Client: The target is a bacterial N-acetylmuramoyl-L-alanine amidase domain-containing protein. Its site mixes charged side chains with tryptophans and histidines. How can a nanobody cover those rings without stranding a charge away from water?

Target: MIYQAGKYPVLEAILHTSATPGDWWRGKSGEDVLKAFWDWHVNDNGWRKVGYHRVVMPDGEVLHDQRYLRSLYEVGAHVAERNRGTVGICMVPVKTVDRMGEFSDFYTMAQKMAVREYLKDLKGLTDLKWVTGHNDYANKLCPGFKVKTGDWL

Starting nanobody: EVQLVESGGRLVRTGGSLRLSCAASGYTDGGYAMGWFRQAPGKEREVVAAITGTGRRTWYADSVKGRFTISRDNAKNTVYLQMNSLKPEDTAVYYCARRDYDGPSLNAPAYYDYWGQGTQVTVSS

A model of the two together, with the target as the first chain:
């Protein structure tokens, strides 16, 4: 269905936090958020683009601007050794992610509904098999809760 | 697999200098923010210095500012900590750490994903 770099079928979506303070989003447009991510990933780290494929704002807006974000046909830069065949979805939190908790501790219902709807669409375009969290592959809090595929597909 | 290997820790006298190195492996798609941390016996691990993937920004703890310099050579995948004017209170195990993809903060230990095994620095009076 969709192949990244013409080679790697999209089989997995991985959920992330932006790891920003809980009030950081206030007064920022989607473009303001994407420009900040560009500064961190491209200007600070030297990457080609922002490492994520999609960013989800607190109001549920799913950002996909390819000036900053990767298309579904591009390999991301969001989990070491797990970038091929995966879609990185980053959620901007409304509470600082400083511990493991539940989705609703850090994110809005609008974000939950938007991510679920996006994953349904993604499953229609791909052979999507898993929805996981960054903390499935690294010793870190991101996204701040345990991701189970059955909760999202 | 990302691996970080520190080297260069040893015994030095007060006022001396020492350069630590951290060799990173297991990545190919640009730089990552790196930090040096230290932990003295009975104390919590603290961030000493940090540097962005390109080296564009650095951060230093107040206790080492002006004495320590973090730098990097991306062609060698190596990060350095030049430590000058060493004091007995700089005695600690020094760790390098790598951060993957999270947020802007350079000085939050919770955001560093990979850690080296540490190298002992001892500053005698």
């Amino acid at each position: 269905m969709i192949y990244q770099a013409g080679k790697y079928p999209v089989l997995e979506a991985i959920l992330h936090t932006s790891a920003t303070p809980g009030d950081w989003w206030r007064g920022k447009s989607g473009e303001d958020v994407l420009k900040a991510f560009w500064d961190w990933h491209v200007n600070d780290n030297g990457w080609r683009k922002v490492g994520y494929h999609r960013v989800v704002m607190p109001d549920g807006e799913v950002l996909h601007d390819q000036r900053y974000l990767r298309s579904l046909y591009e390999v991301g830069a969001h989990v070491a050794e797990r970038n091929r065949g995966t879609v990185g979805i980053c959620m901007v939190p409304v509470k600082t992610v400083d511990r493991m908790g539940e989705f609703s501790d850090f994110y809005t219902m609008a974000q939950k509904m938007a991510v679920r709807e996006y994953l349904k669409d993604l499953k229609g375009l791909t052979d999507l098999k898993w929805v996981t969290g960054h903390n499935d592959y690294a010793n870190k809090l991101c996204p701040g809760f345990k991701v189970k595929t059955g909760d999202w597909l | 697999e990302v691996q970080l290997v520190e080297s260069g820790g040893r015994l030095v006298r007060t006022g001396g200098s020492l350069r630590l190195s951290c060799a990173a492996s297991g990545y190919t798609d640009g730089g990552y923010a790196m930090g040096w941390f230290r932990q003295a016996p009975g104390k919590e691990r603290e961030v000493v210095a940090a540097i962005t993937g390109t080296g564009r920004r650095t951060w230093y703890a107040d206790s080492v500012k002006g004495r320590f310099t973090i730098s990097r050579d991306n062609a060698k995948n190596t990060v350095y900590l030049q430590m000058n004017s060493l004091k007995p209170e700089d005695t600690a195990v020094y760790y390098c750490a790598r951060r993957d993809y999270d947020g802007p903060s350079l000085n939050a230990p919770a955001y560093y994903d990979y850690w080296g095994q540490g190298t002992q620095v001892t500053v005698s009076s």

Consultant: We can compare mutants, each against the baseline, the best design so far. All structures and binding outcomes here are computational estimates, with no measurement behind them. Numbering runs sequentially along each chain, rather than by an antibody scheme.

Client: What does Arg57→Asn do in the binder's CDR2?

Consultant: The modelled interface deteriorates. Arg57 forms a salt bridge with target Asp44, which neutral asparagine cannot replace. That may explain the loss, though the mutant has no reliable pose.

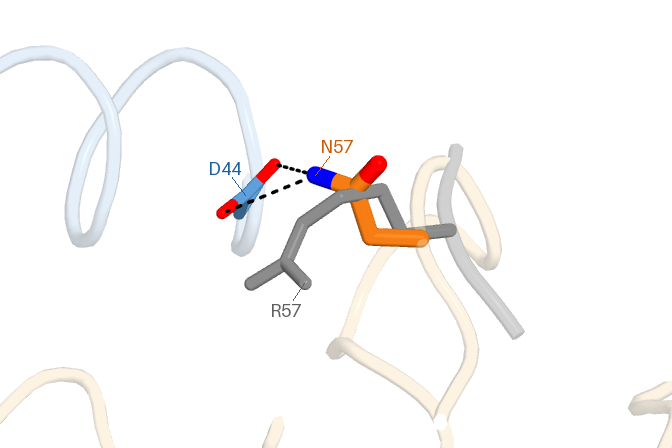
Arg57→Asn beside target Asp44, with the old side chain gray, the new one orange and target residues blue. Each close-up shows one of several predicted models, with close polar atoms joined by dashes; the text goes by what most predictions agree on, which may be fewer bonds.

Client: And Asp29→Ile in CDR1 with Pro104→Ile in CDR3?

Consultant: This pair makes the modelled interface deteriorate. Asp29 only grazes target Trp47 and Ala77, while Pro104 rests against target Trp40. Neither isoleucine can be placed confidently, or blamed separately.

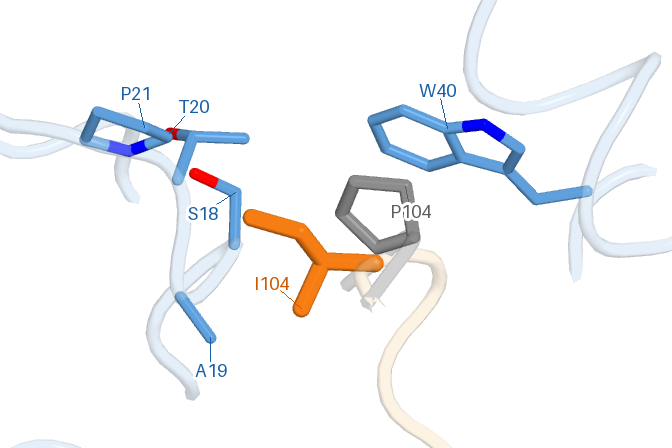
Pro104→Ile near target Ala19, Thr20 and Trp40.

Client: What about Arg56→Asn in CDR2 with Tyr111→Ser in CDR3?

Consultant: Again the modelled interface deteriorates. Arg56 bridges target Asp39 and Asp44, and Tyr111 lies against target Ala19. The edits remove a charge and a ring, but the resulting contacts are uncertain.

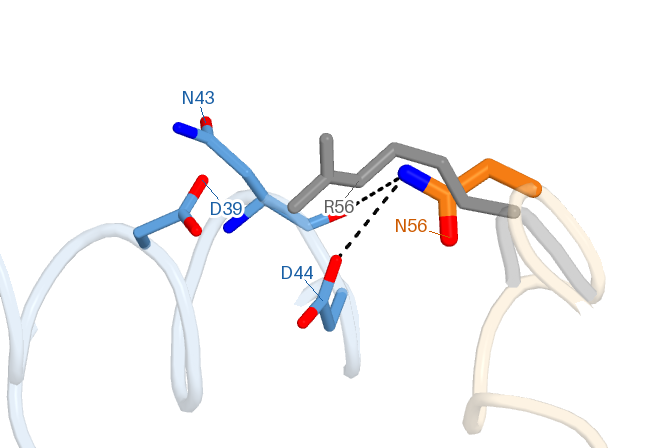
Arg56→Asn near target Asp39, Asn43 and Asp44.

Client: How does Gly30→Arg fare in CDR1?

Consultant: The modelled interface improves, making this the baseline. Glycine scarcely reaches target Asn45 and Trp47, whereas arginine lies against Trp47 and Ala77, probably covering unused surface with its long side chain. Binder Tyr111 also gains a hydrogen bond to the target's Val97 backbone.

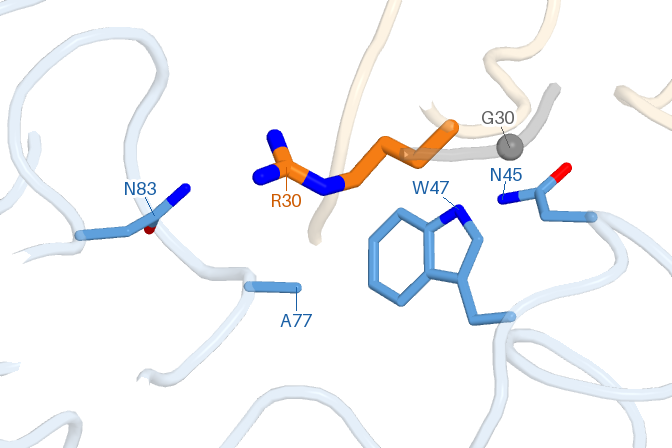
Gly30→Arg near target Asn45, Trp47 and Ala77.

Client: What happens with Arg56→Tyr?

Consultant: The modelled interface deteriorates. Tyrosine finds no lasting contact, the salt bridges to target Asp39 and Asp44 disappear, and binder Thr54 loses its hydrogen bond to the target's Asn43 backbone. Bulk seems a poor substitute for charge here.

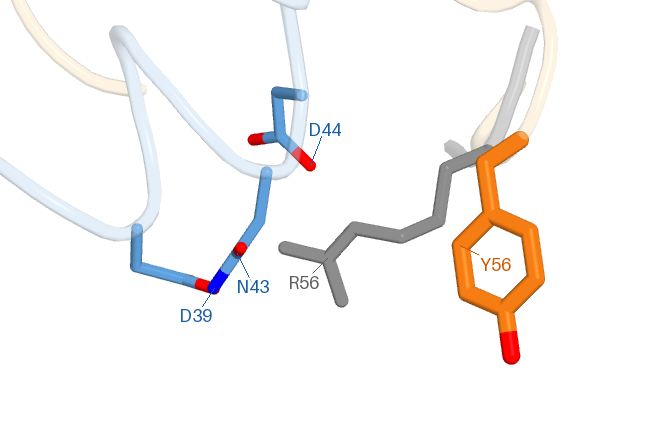
Arg56→Tyr beside target Asp39, Asn43 and Asp44.

Client: And Asp100→Ile in CDR3?

Consultant: The modelled interface deteriorates sharply. Asp100 merely brushes target Trp47 and Ala80, and the mutant cannot be positioned reliably, so the contacts leave this unexplained.

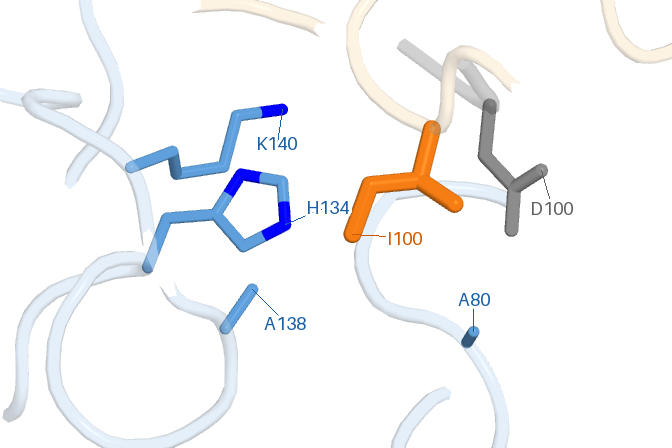
Asp100→Ile near target Ala80, His134 and Lys140.

Client: Suppose Arg30→Ile comes with Pro104→Ala?

Consultant: A large deterioration of the modelled interface follows. Ile30 keeps target Trp47 but loses Ala77. Proline packs against target Thr20 and Trp40, while alanine hardly reaches Trp40. Lost packing or a looser loop may outweigh contacts gained elsewhere in CDR3.

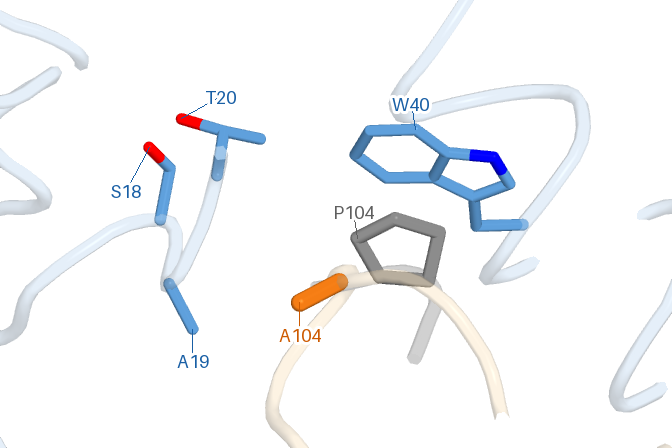
Pro104→Ala near target Thr20 and Trp40.

Client: What of Tyr101→Phe with Gly103→Ala, both in CDR3?

Consultant: The modelled interface deteriorates. In this baseline Tyr101 meets target His134; phenylalanine adds Trp47, Tyr52 and Cys142. Binder position 103 skims target Ser18 and Ala19 either way, but loses a faint touch on Trp40. Alanine might restrict the loop, though the contacts give no clear cause.

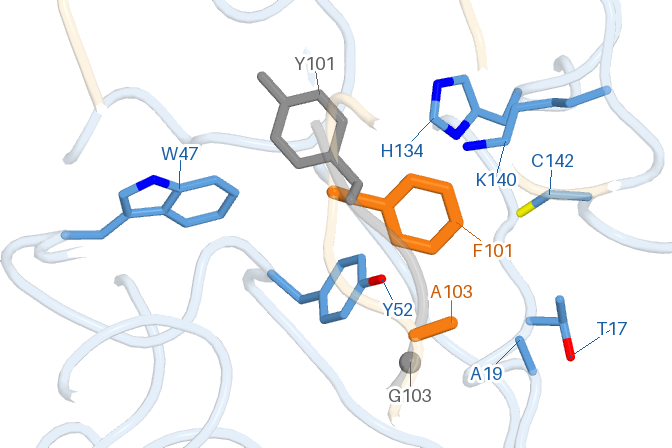
Tyr101→Phe and Gly103→Ala near target Ala19, Trp47, Tyr52 and His134.

Client: And Asp100→Thr with Tyr111→Val?

Consultant: Here the modelled interface deteriorates greatly. Threonine gains a hydrogen bond to target Lys140, but valine gives up tyrosine's contact with target Ala19 and its hydrogen bonds to Val97 and Lys140. Binder Arg30 and Ala110 lose packing too, suggesting a wider disturbance.

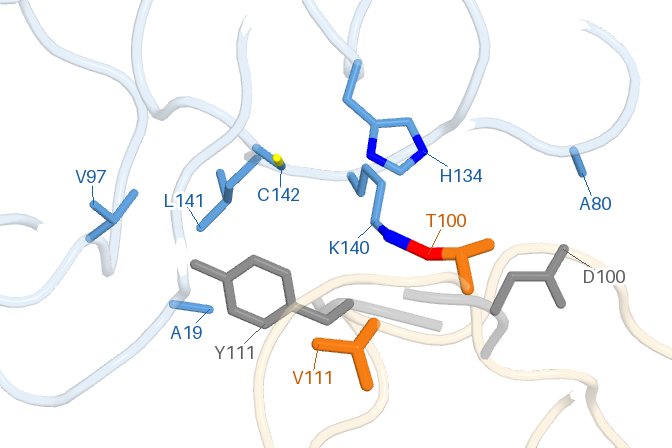
Asp100→Thr and Tyr111→Val near target Ala19, Val97 and Lys140.

Client: How about Tyr101→Gly with Ala110→Tyr, also in CDR3?

Consultant: The modelled interface holds about level, so the baseline stays. Glycine loses the contact with target His134. Tyr110 keeps alanine's packing against target Leu141, adds a backbone hydrogen bond there and reaches Asp98. Gain and loss may cancel.

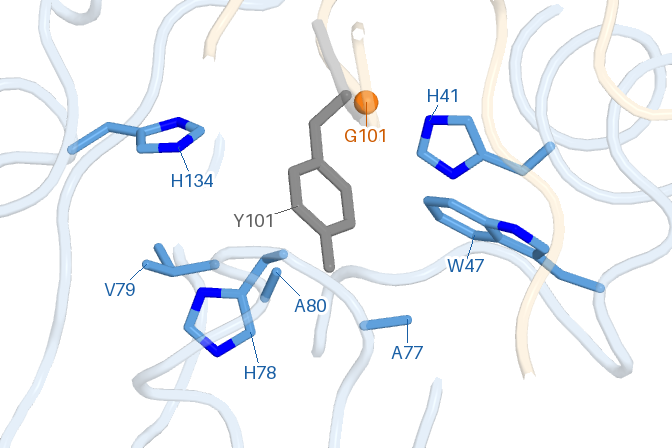
Tyr101→Gly near target His41, Trp47 and His134.

Client: What does Arg56→Lys do?

Consultant: The modelled interface deteriorates severely. Lysine stays positive yet bridges neither target Asp39 nor Asp44, and binder Thr54 loses its bond to target Asn43. The site appears to need arginine's reach and branched guanidinium group, which can engage two carboxylates at once.

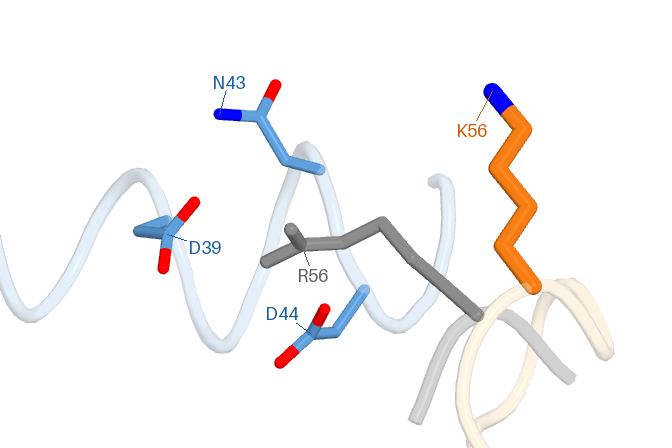
Arg56→Lys beside target Asp39, Asn43 and Asp44.

Client: And Gly53→Ile in CDR2?

Consultant: The modelled interface deteriorates steeply. Glycine's backbone hydrogen bonds to target Asp44 and Asn45 give way to simple packing against Asn45. A side chain probably crowds this close approach.

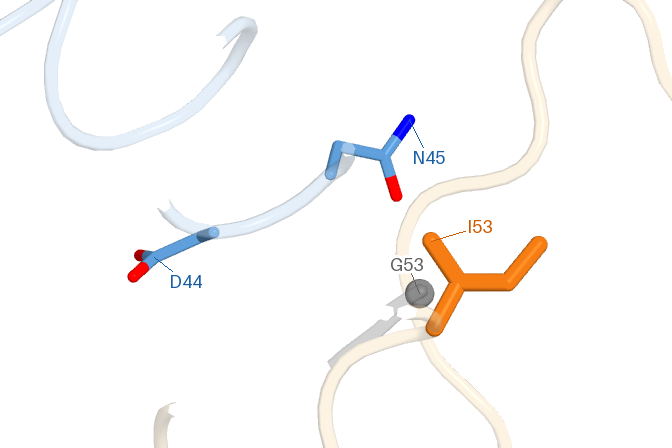
Gly53→Ile beside target Asp44 and Asn45.

Client: What about Thr52→Ser in CDR2 with Asp102→Gln in CDR3?

Consultant: The modelled interface deteriorates heavily, and the pose shifts. Serine loses threonine's hydrogen bond to the target's Asp44 backbone. Asp102 bonds to target Tyr52 and His134 and pairs with Lys140; glutamine instead lies against Trp40 and Asn45. Either edit could be responsible.

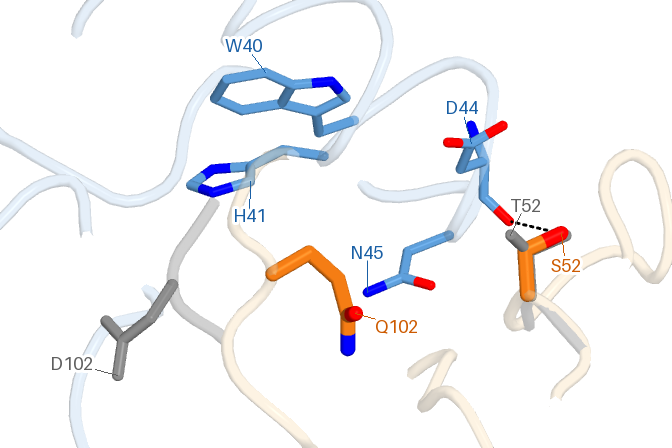
Thr52→Ser and Asp102→Gln near target Trp40, Asp44 and Asn45, with the old binder laid onto the new pose.

Client: And Asp102→Pro alone?

Consultant: With proline the modelled interface improves, giving a new baseline. Aspartate's polar contacts are exchanged for packing against target Trp40, His41 and Trp47. A compact nonpolar ring plausibly suits these aromatics, avoids the cost of burying a charge and stiffens the loop.

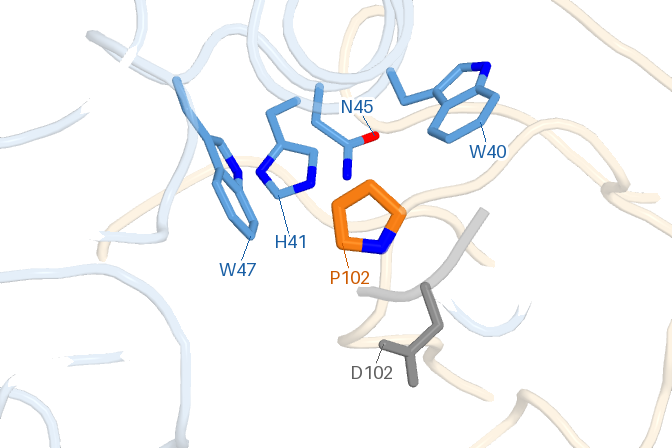
Asp102→Pro near target Trp40, His41 and Trp47, with the old binder laid onto the new pose.

Client: What follows from Gly53→Asn with Asp113→Trp in CDR3?

Consultant: The modelled interface deteriorates sharply. Asn53 still hydrogen-bonds to target Asp44 and Asn45, although binder Thr52 loses its bond to Asp44. Tryptophan replaces a salt bridge to target Lys140 with packing against Asn139 and Lys140. Both losses may matter.

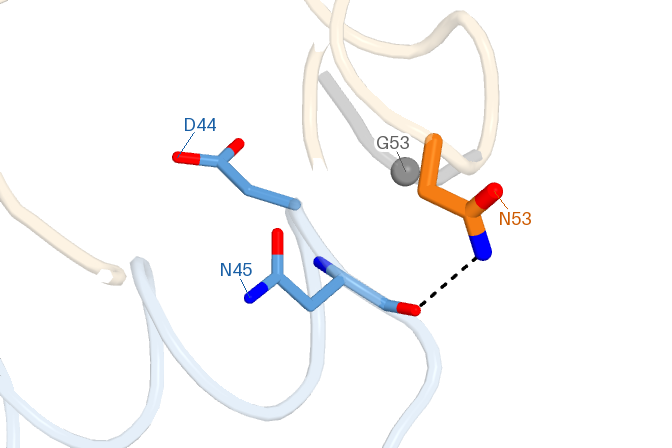
Gly53→Asn beside target Asp44 and Asn45.

Client: How about Tyr27→His in CDR1 with Tyr111→Asp?

Consultant: The modelled interface improves, and both edits join the baseline. Histidine keeps tyrosine's packing against target Glu81 and adds a hydrogen bond. Asp111 gives up tyrosine's contacts with target Ala19 and has no steady partner. The new bond may help, but neither edit is isolated.

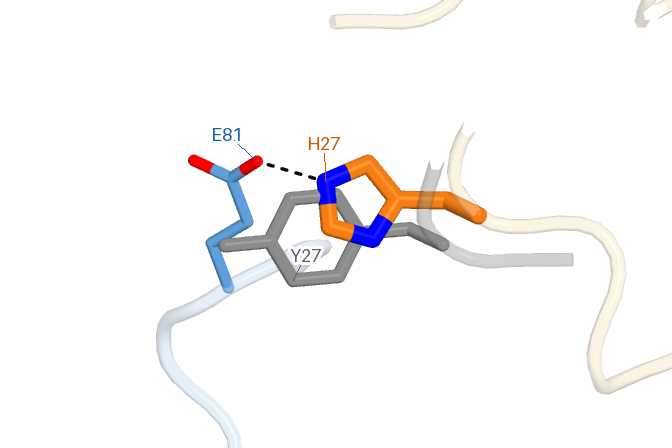
Tyr27→His beside target Glu81.

Client: And Arg30→Leu with Tyr101→Leu?

Consultant: Together they improve the modelled interface, and both are kept. Leu30 retains target Trp47 but not Ala77. In this baseline Tyr101 hydrogen-bonds to target Thr17, Ser18 and Tyr52; leucine instead nestles among His16, Trp47, Tyr52, His78 and His134, perhaps fitting those rings better. Binder Asp100 gains contacts with target Val79 and Ala80, while binder His27 loses its hydrogen bond.

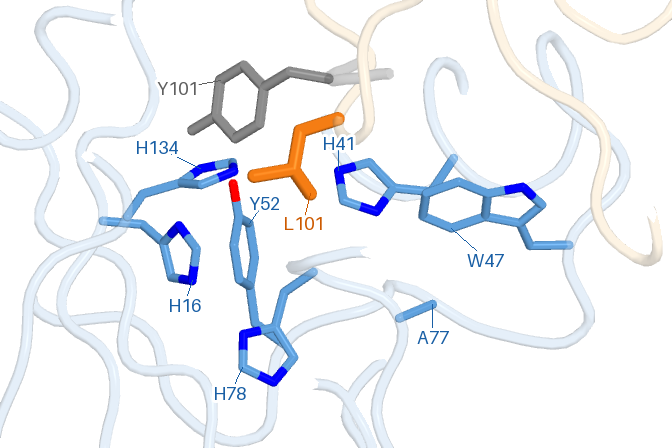
Tyr101→Leu among target His16, Trp47, Tyr52, His78 and His134.

Client: Which design ranks highest overall?

Consultant: That one, carrying Tyr27→His, Gly30→Leu, Tyr101→Leu, Asp102→Pro and Tyr111→Asp. Its modelled interface is greatly improved over the start and is predicted with confidence.

Sequence: EVQLVESGGRLVRTGGSLRLSCAASGHTDLGYAMGWFRQAPGKEREVVAAITGTGRRTWYADSVKGRFTISRDNAKNTVYLQMNSLKPEDTAVYYCARRDLPGPSLNAPADYDYWGQGTQVTVSS

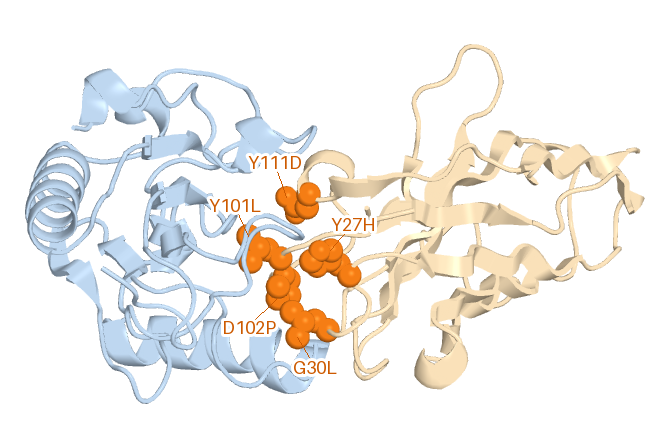
The final complex, with the target pale blue, the binder pale orange and side chains that differ from the start as orange spheres.

Client: So what does this target want from a binder?

Consultant: The predictions favor a polar grip beside nonpolar packing. In CDR2, Arg56 pairs with target Asp39 and Asp44, and Arg57 with Asp44, while binder Thr52, Gly53 and Thr54 hydrogen-bond along target residues 43 to 45. Binder Asp113 supplies a negative partner for target Lys140.

Against the target's rings, they favor a side chain at binder position 30 that reaches Trp47, and prolines at 102 and 104 beside Trp40. Leucine at 101 fits this pattern, though its support comes from paired edits.

They argue against replacing either CDR2 arginine, even with lysine at 56, enlarging Gly53 or replacing Asp100. Extra contacts alone are a poor guide, especially when they come at the cost of salt bridges or backbone hydrogen bonds in CDR2.